Q: The target is a YjbQ family protein, and the chain shown may be only one domain of it.
Target sequence: MKVFTRELRFSTEGEIDLVDITHEVERIVEESGVQNGQVLVFVPGATGAIITIEHESGLLEDFKRALKELIPKGAGYLHDRIDDNAHSHLRASLLGASECFPVVDGRLVRGTWQQIFFVELDVRPRHRRVVVQVIGE
The binder is a nanobody, numbered straight along its chain.
Starting binder sequence: QVQLVESGGGLVQAGGSLRLSCAASGSIFSISGMGWYRQAPGKQRELVATIYDYLSPRYADSVKGRFTISRDNAKNTVYLQMNSLKPEDTAVYYCRHVNFGDDGDYEYWGQGTQVTVSS

Folding the sequences together gives this model.
């Protein structure tokens, strides 16, 4: 049983910045030497999320629009008595902080149109870390 | 400390080209996270392009296909090739670098170089 861990580090441009990390996760799986197991992609932060979505500009804009409609900024949230980003936290919680993918025969398993994205949900630009951990044989 | 030295700005006619350079010196681990931002008068500073070790370069939508960021690791230098320039590209261009550290991320900025695109 191997455990292989790397971090991706990058800057984001604020709310809602979508960063395609698919290729980098695939590279880390390859570097790990794990043939059969799984890969965890995790953001250690309350206002970031990991999703899969097709990397197509129209769909990415549709995603942002849908998220804003579902959880609007400033909808009377009680957390906004403390900070200005309750919607950022709620959106992150709904989307989720991680994704997990099978590793089979040394490859990350995903659909052709399932790109792996980090989602910046905070109201301001941030410097982010995404943990990529591969476990297996 | 990291110091950033920019060069290559100037006046150019619409449709022309310029190449910006930014050389980094001092306590730098890699040039991952180095790139360019710009600020036009009365506007907020915006991303133009950033290069990373393990992430594809990021570009603003307004410059995709016209601008290309590249690197020379031996010189700790990034370049911005700007083609098909438009009057809208007129701005002060700032080099920015982020040292991603275990005890914090440190952001460094150059003094800026003026790019003016005349119609």
């Amino acid at each position: 049983m191997k455990v292989f861990t790397r971090e991706l580090r990058f800057s984001t441009e604020g709310e809602i910045d979508l960063v395609d990390i698919t290729h980098e996760v695939e590279r880390i799986v390859e570097e790990s030497g794990v043939q059969n197991g799984q890969v965890l992609v995790f953001v250690p932060g309350a206002t970031g999320a990991i999703i899969t979505i097709e990397h197509e500009s129209g769909l990415l804009e549709d995603f942002k629009r849908a998220l804003k409609e579902l959880i609007p900024k400033g909808a009377g949230y009680l957390h906004d008595r403390i900070d200005d980003n309750a919607h950022s936290h709620l959106r992150a919680s709904l989307l989720g902080a991680s994704e997990c993918f099978p590793v089979v025969d040394g490859r990350l398993v995903r659909g052709t149109w399932q790109q792996i994205f980090f989602v910046e949900l905070d109201v301001r630009p941030r410097h982010r870390r995404v943990v990529v951990q591969v476990i297996g044989e | 400390q990291v110091q950033l030295v920019e060069s290559g700005g100037g006046l150019v006619q619409a449709g022309g080209s310029l190449r910006l350079s930014c050389a980094a010196s001092g306590s730098i681990f890699s040039i991952s996270g180095m790139g360019w931002y710009r600020q036009a008068p009365g506007k907020q500073r915006e991303l133009v392009a950033t290069i990373y070790d393990y992430l594809s370069p990021r570009y603003a939508d307004s410059v995709k296909g016209r601008f290309t960021i590249s690197r020379d690791n031996a010189k700790n230098t990034v370049y911005l090739q700007m083609n098909s320039l438009k009057p809208e590209d007129t701005a002060v261009y700032y080099c920015r670098h982020v040292n991603f550290g275990d005890d914090g991320d440190y952001e460094y900025w150059g003094q800026g170089t003026q790019v003016t695109v005349s119609s």
Where on the target does it sit, and what holds it there?

A: The site is a patch of strand residues (L8, R9, F10, S11, D17, L18, V19, H127), flanked by helix residues H23, E24, R27 and S57 and loop residues E13 and I21. It mixes a greasy area around F10 with charges of both signs. Nothing here has been measured: the structures and the effects of every swap are computed. In the starting model, the binder's CDR2 supplies Y52 and L55 against F10, the backbone of S56 hydrogen-bonded to E24, and R58 in a salt bridge with D17. From CDR3, F100 lies against R9 and F10, D102 pairs with R9, and R96 hydrogen-bonds to S11. Framework residues Y37 and L47 rest on E13.

Q: Take L55->H + S56->R, neighbors in CDR2. Does this candidate undermine what the starting binder does well?

A: Yes, badly: predicted binding falls far below the start, which remains the current lead. L55 had been packed against the target's F10, I21 and E24, while S56 held E24 through its backbone. The candidate's model is too uncertain to show what replaces those contacts. One likely factor is that histidine is more polar than leucine, which suits F10 and I21 less well, but the two swaps can't be separated.

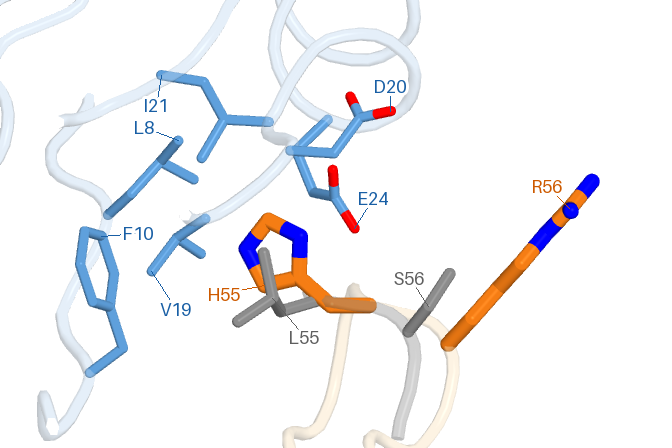
L55->H + S56->R laid onto the earlier design's pose, near the target's F10, I21 and E24 (old side chains gray, new ones orange, target residues blue). Dashes in these pictures mark polar contacts in a single prediction; the discussion ignores those that don't recur across predictions.

Q: Now L55->M + F100->Y, one swap in CDR2 and one in CDR3. Does the binder become less sticky toward the target?

A: Yes, much less sticky, by prediction, and the current lead is unchanged. L55 touches F10, I21 and E24 in the lead, and F100 covers R9 and F10. No trustworthy arrangement emerges for the candidate, so the contacts can't say which swap does the harm. Methionine is still a greasy side chain, while tyrosine brings a polar hydroxyl to the F10 area.

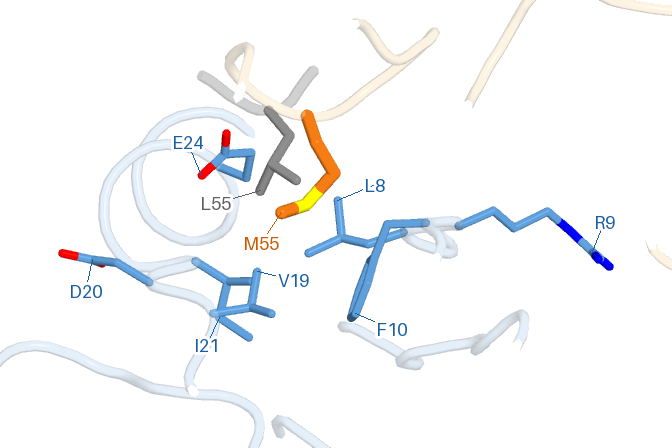
L55->M, with the target's F10, I21 and E24 among the residues drawn.

Q: Consider D53->P + Y54->D, side by side in CDR2. Should this candidate be prioritized for making?

A: No, deprioritize it: binding is predicted to drop heavily, and the current lead stays. Neither original residue does much, with D53 only grazing the target's R27 and Y54 lightly touching L8, E24 and R27. The loss is therefore larger than those contacts explain. Proline's rigidity may disturb the loop, though the model is too unsure to confirm that or to divide the blame.

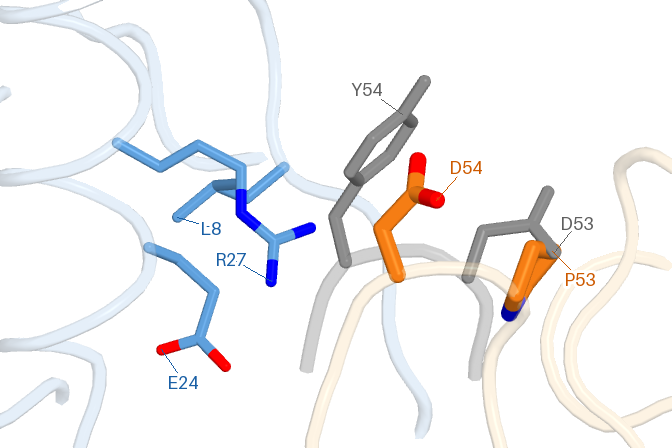
D53->P + Y54->D laid onto the earlier design's pose, near the target's L8, E24 and R27.

Q: What about R96->T alone, in CDR3? Does it undermine the current lead or build on it?

A: It undermines it, with a large predicted loss, so R96 stays. In the lead, R96 hydrogen-bonds to the target's S11. Threonine is shorter and uncharged, so it may fail to replace that contact, but the candidate's binding pose is not reliable enough to check.

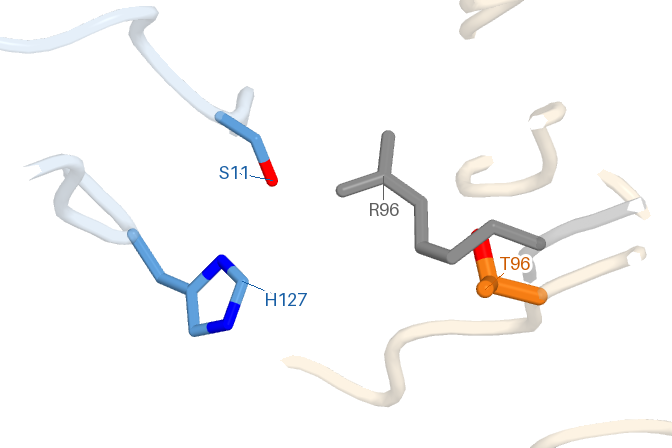
R96->T, with the target's S11 and H127.

Q: And F100->Y by itself, in CDR3: is the binder less sticky, or more?

A: Far less sticky, according to the prediction, and the current lead keeps F100. That phenylalanine sits against the target's R9 and F10. Tyrosine keeps the ring but adds a polar hydroxyl, which plausibly fits poorly beside F10. The candidate's own contacts remain unresolved.

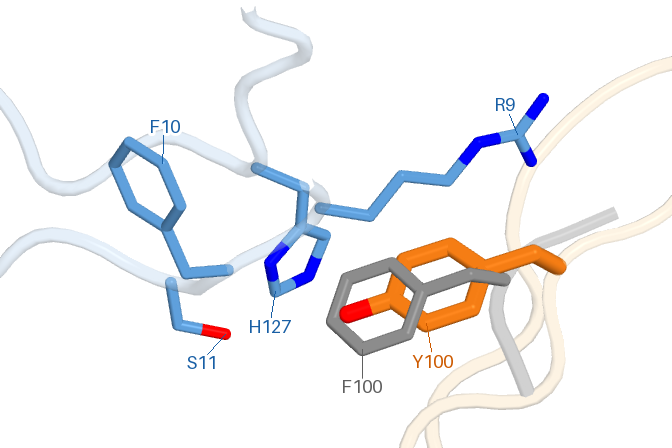
F100->Y laid onto the earlier design's pose, near the target's R9, F10, S11 and H127.

Q: Next is M34->S + E107->D, in CDR1 and CDR3. Is there reason to prioritize it?

A: Yes: predicted binding rises, and this candidate becomes the current lead, carrying S34 and D107. Neither position explains the gain directly. Residue 34 has no lasting target contact before or after, and residue 107 only brushes H127 both times. Elsewhere, Y52 gains packing and a hydrogen bond with the target's S11, and L55 reaches L8. In exchange, R58 and R96 lose hydrogen bonds to S11, and G101 loses its backbone bond to R9. A small shift in how the binder sits could account for this, but neither swap can be credited alone.

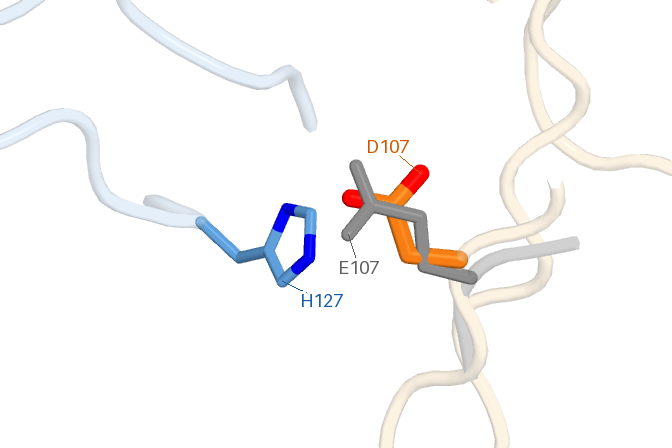
E107->D, with the target's H127.

Q: From that lead, try Y52->F + F100->Q, in CDR2 and CDR3. Does it keep pace?

A: No, it undermines the lead severely in the predictions, and neither swap is kept. Y52 packs on the target's F10 and S11 and hydrogen-bonds to S11; F100 covers R9, F10 and H127. Phenylalanine lacks the hydroxyl needed for a side-chain hydrogen bond, and glutamine trades a greasy ring for a polar chain. Either change could hurt, but the model gives no dependable contacts to tell them apart.

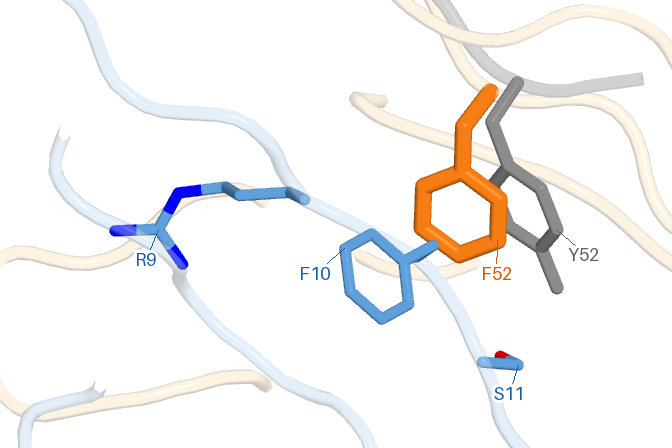
Y52->F, with the target's R9, F10 and S11.

Q: Y54->N comes alone, in CDR2. Does the binder become less sticky?

A: No, it is predicted to be stickier, and N54 joins the current lead. The one steady contact here is a hydrogen bond from the binder's backbone to the target's R27, and it survives the swap. That suggests the large tyrosine side chain isn't needed. L55 loses its packing on L8, so the listed contacts don't explain the improvement.

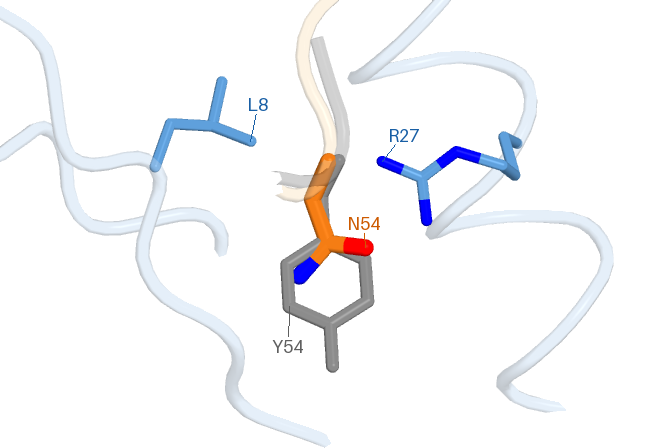
Y54->N, with the target's L8 and R27.

Q: With L55->F, CDR2 gets a larger greasy side chain. Should it be prioritized?

A: There is no particular reason to: predicted binding is about the same, so the current lead keeps L55. Leucine packs on the target's F10 and E24; phenylalanine covers those plus L8 and I21. The hydrogen bond between S56 and E24 disappears, however, which may offset the broader packing.

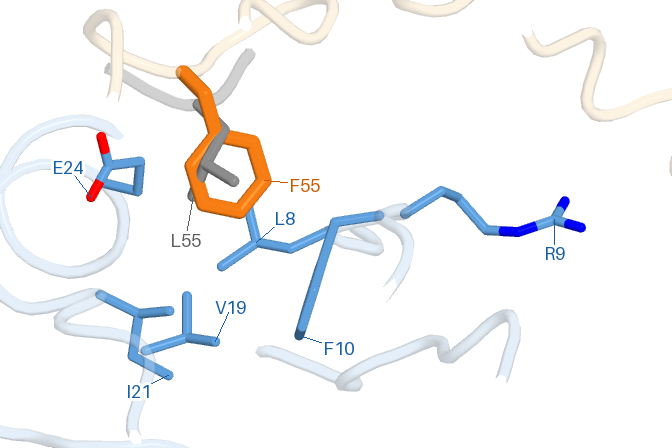
L55->F, with the target's L8, F10, I21 and E24 among the residues drawn.

Q: L55->I + F100->L puts a branched side chain in CDR2 and removes a ring from CDR3. Does that build on the lead?

A: No, it undercuts it by a wide predicted margin, and the lead stands. I55 still packs on the target's F10 and E24 and adds L8. L100 still touches R9, F10 and H127, and its backbone even gains a hydrogen bond to R9. What vanishes is the salt bridge between the binder's D105 and R9. That lost charge pairing may contribute, as may the missing aromatic ring, but the pair of swaps leaves the cause open.

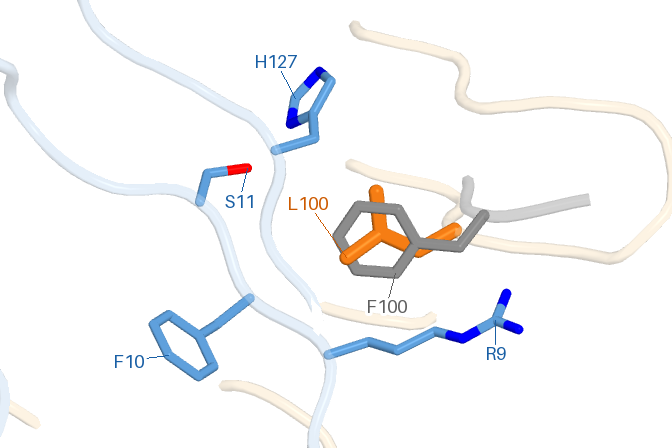
F100->L, with the target's R9, F10, S11 and H127.

Q: What if L55->I is paired with D107->E in CDR3? Is this binder less sticky?

A: Yes, it is predicted to be less sticky, though the drop is not among the large ones. The lead keeps L55 and D107. I55 again adds L8 to the contacts with F10 and E24, and E107 gains a hydrogen bond to the target's H127 where D107 only grazes it. Both positions appear to gain contact, so the contacts don't explain the loss.

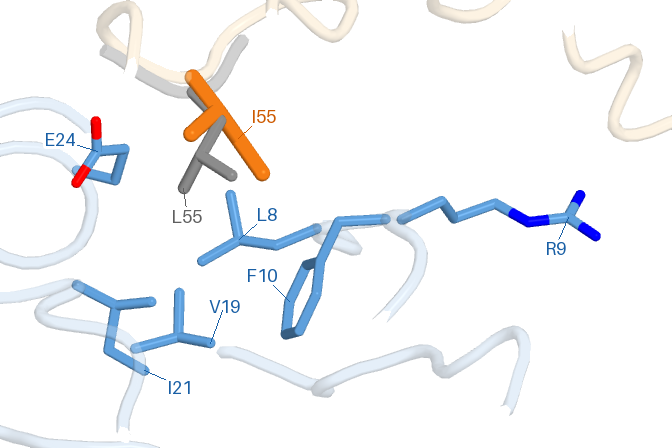
L55->I, with the target's L8, F10, I21 and E24 among the residues drawn.

Q: Should Y52->D, a single swap in CDR2, go on the list to make?

A: No, leave it off: the predicted loss is large, and Y52 stays in the lead. The tyrosine packs on the target's F10 and S11 and hydrogen-bonds to S11. Aspartate is small and charged, with no ring to lay against F10, which probably costs that packing. The modelled complex is too uncertain to show more.

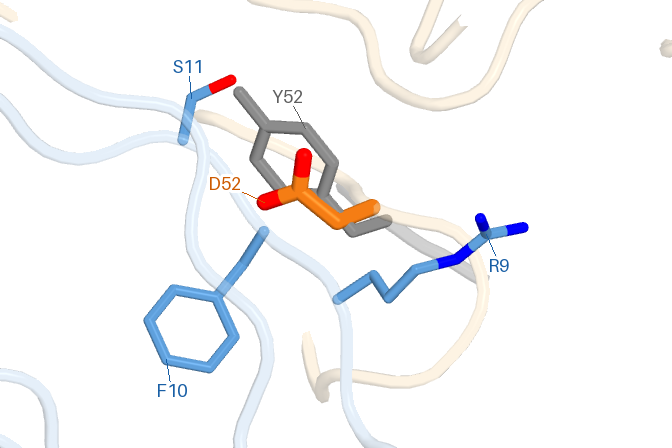
Y52->D, with the target's R9, F10 and S11.

Q: L55->M + Y106->S changes CDR2 and CDR3 together. Does it undermine the current lead?

A: No, it builds on it: binding is predicted to improve, and M55 and S106 are carried forward. Methionine keeps the packing on the target's F10 and E24, as expected of another greasy side chain. Residue 106 has no steady target contact before or after. The contacts therefore don't reveal where the gain comes from, and the credit stays shared.

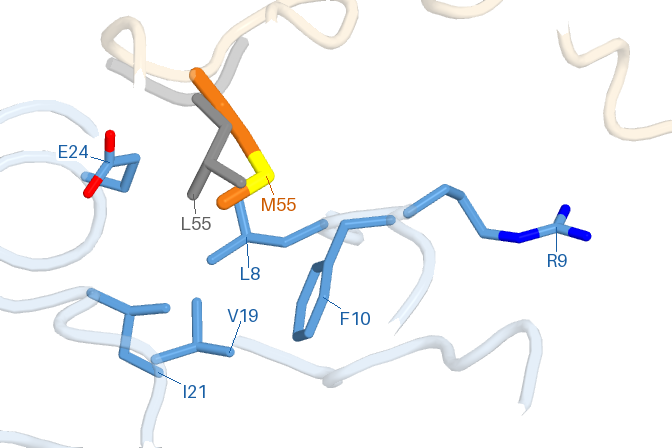
L55->M, with the target's L8, F10, I21 and E24 among the residues drawn.

Q: R58->D reverses a charge in CDR2. How does stickiness change?

A: It falls sharply in the prediction, so R58 remains. In the lead, R58 forms a salt bridge with the target's D17, and its side chain hydrogen-bonds to the backbone of L18. D58 holds neither, probably because two negative charges repel. Hydrogen bonds from Y52 to S11 and from S56 to E24 go too.

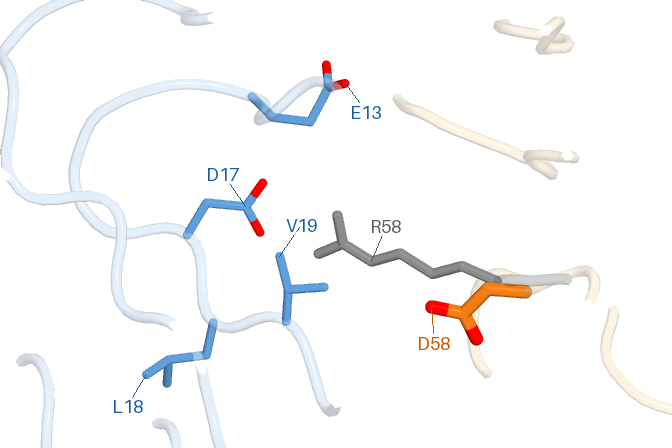
R58->D, with the target's E13, D17, L18 and V19.

Q: And R96->I + F100->Y, both in CDR3: a priority or not?

A: Not a priority: predicted binding is far lower, and the lead is unchanged. R96 only skims the target's S11, E13 and H127, and I96 skims H127 alone. F100 packs on R9, F10 and H127, but Y100 keeps only R9. Y52 picks up contacts with R9 and H127, and L47 with S11, yet Y37 loses E13 and R58 loses its bond to L18's backbone. Weaker cover over greasy F10 is a plausible part of the loss, though the swaps aren't separated.

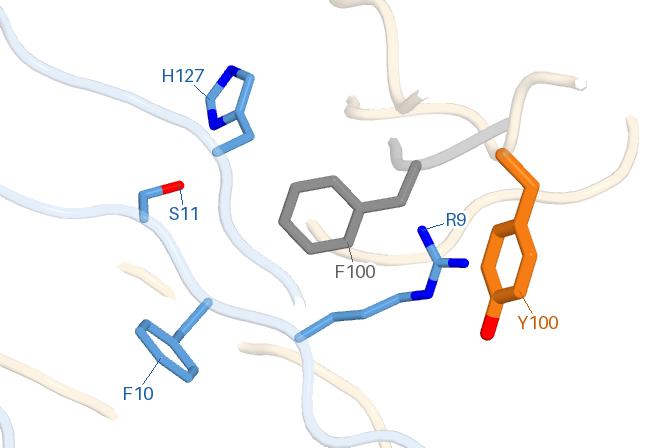
F100->Y, with the target's R9, F10, S11 and H127.

Q: Which design ends up best?

A: The one carrying M34->S, Y54->N, L55->M, Y106->S and E107->D. It is predicted to bind far better than the starting binder, with a confidently modelled interface.
Best design sequence: QVQLVESGGGLVQAGGSLRLSCAASGSIFSISGSGWYRQAPGKQRELVATIYDNMSPRYADSVKGRFTISRDNAKNTVYLQMNSLKPEDTAVYYCRHVNFGDDGDSDYWGQGTQVTVSS

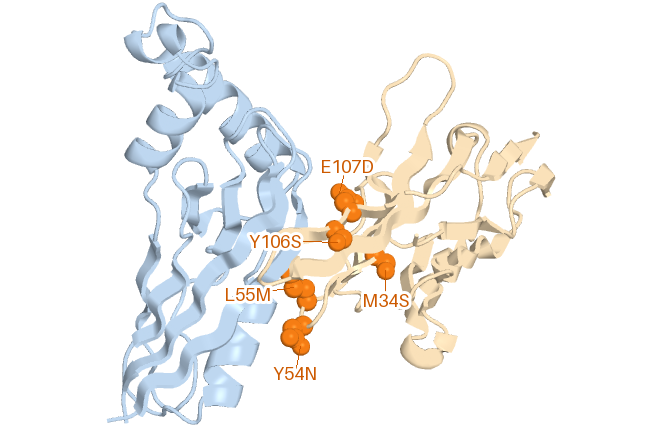
The whole final complex, target pale blue and binder pale orange, with the side chains that differ from the start as orange spheres.

Q: So what does this target want from a binder?

A: The predictions favor a greasy, aromatic core with well-placed charges around it. At 100, keep phenylalanine over F10, R9 and H127: tyrosine alone fails, and leucine and glutamine fail in company. At 52, keep tyrosine, which offers both a ring for F10 and a hydrogen bond to S11; aspartate alone is costly. At 58, keep a positive charge for D17 and avoid a negative one.

Position 55 wants a greasy side chain against F10 and E24. Leucine and phenylalanine come out level, methionine appears in the best design, and isoleucine and histidine are seen only in losing pairs. At 54, asparagine beats tyrosine, with the backbone bond to R27 intact. Arginine is the safer choice at 96, since threonine alone fails, though its own contacts are slight in the later leads.

D105, paired with R9, and Y37, bonded to E13, also look worth keeping, but neither is tested directly. The benefits of S34, S106 and D107 remain tied to their partner swaps. More contacts alone are a poor guide: several candidates gain some and are still predicted to bind worse.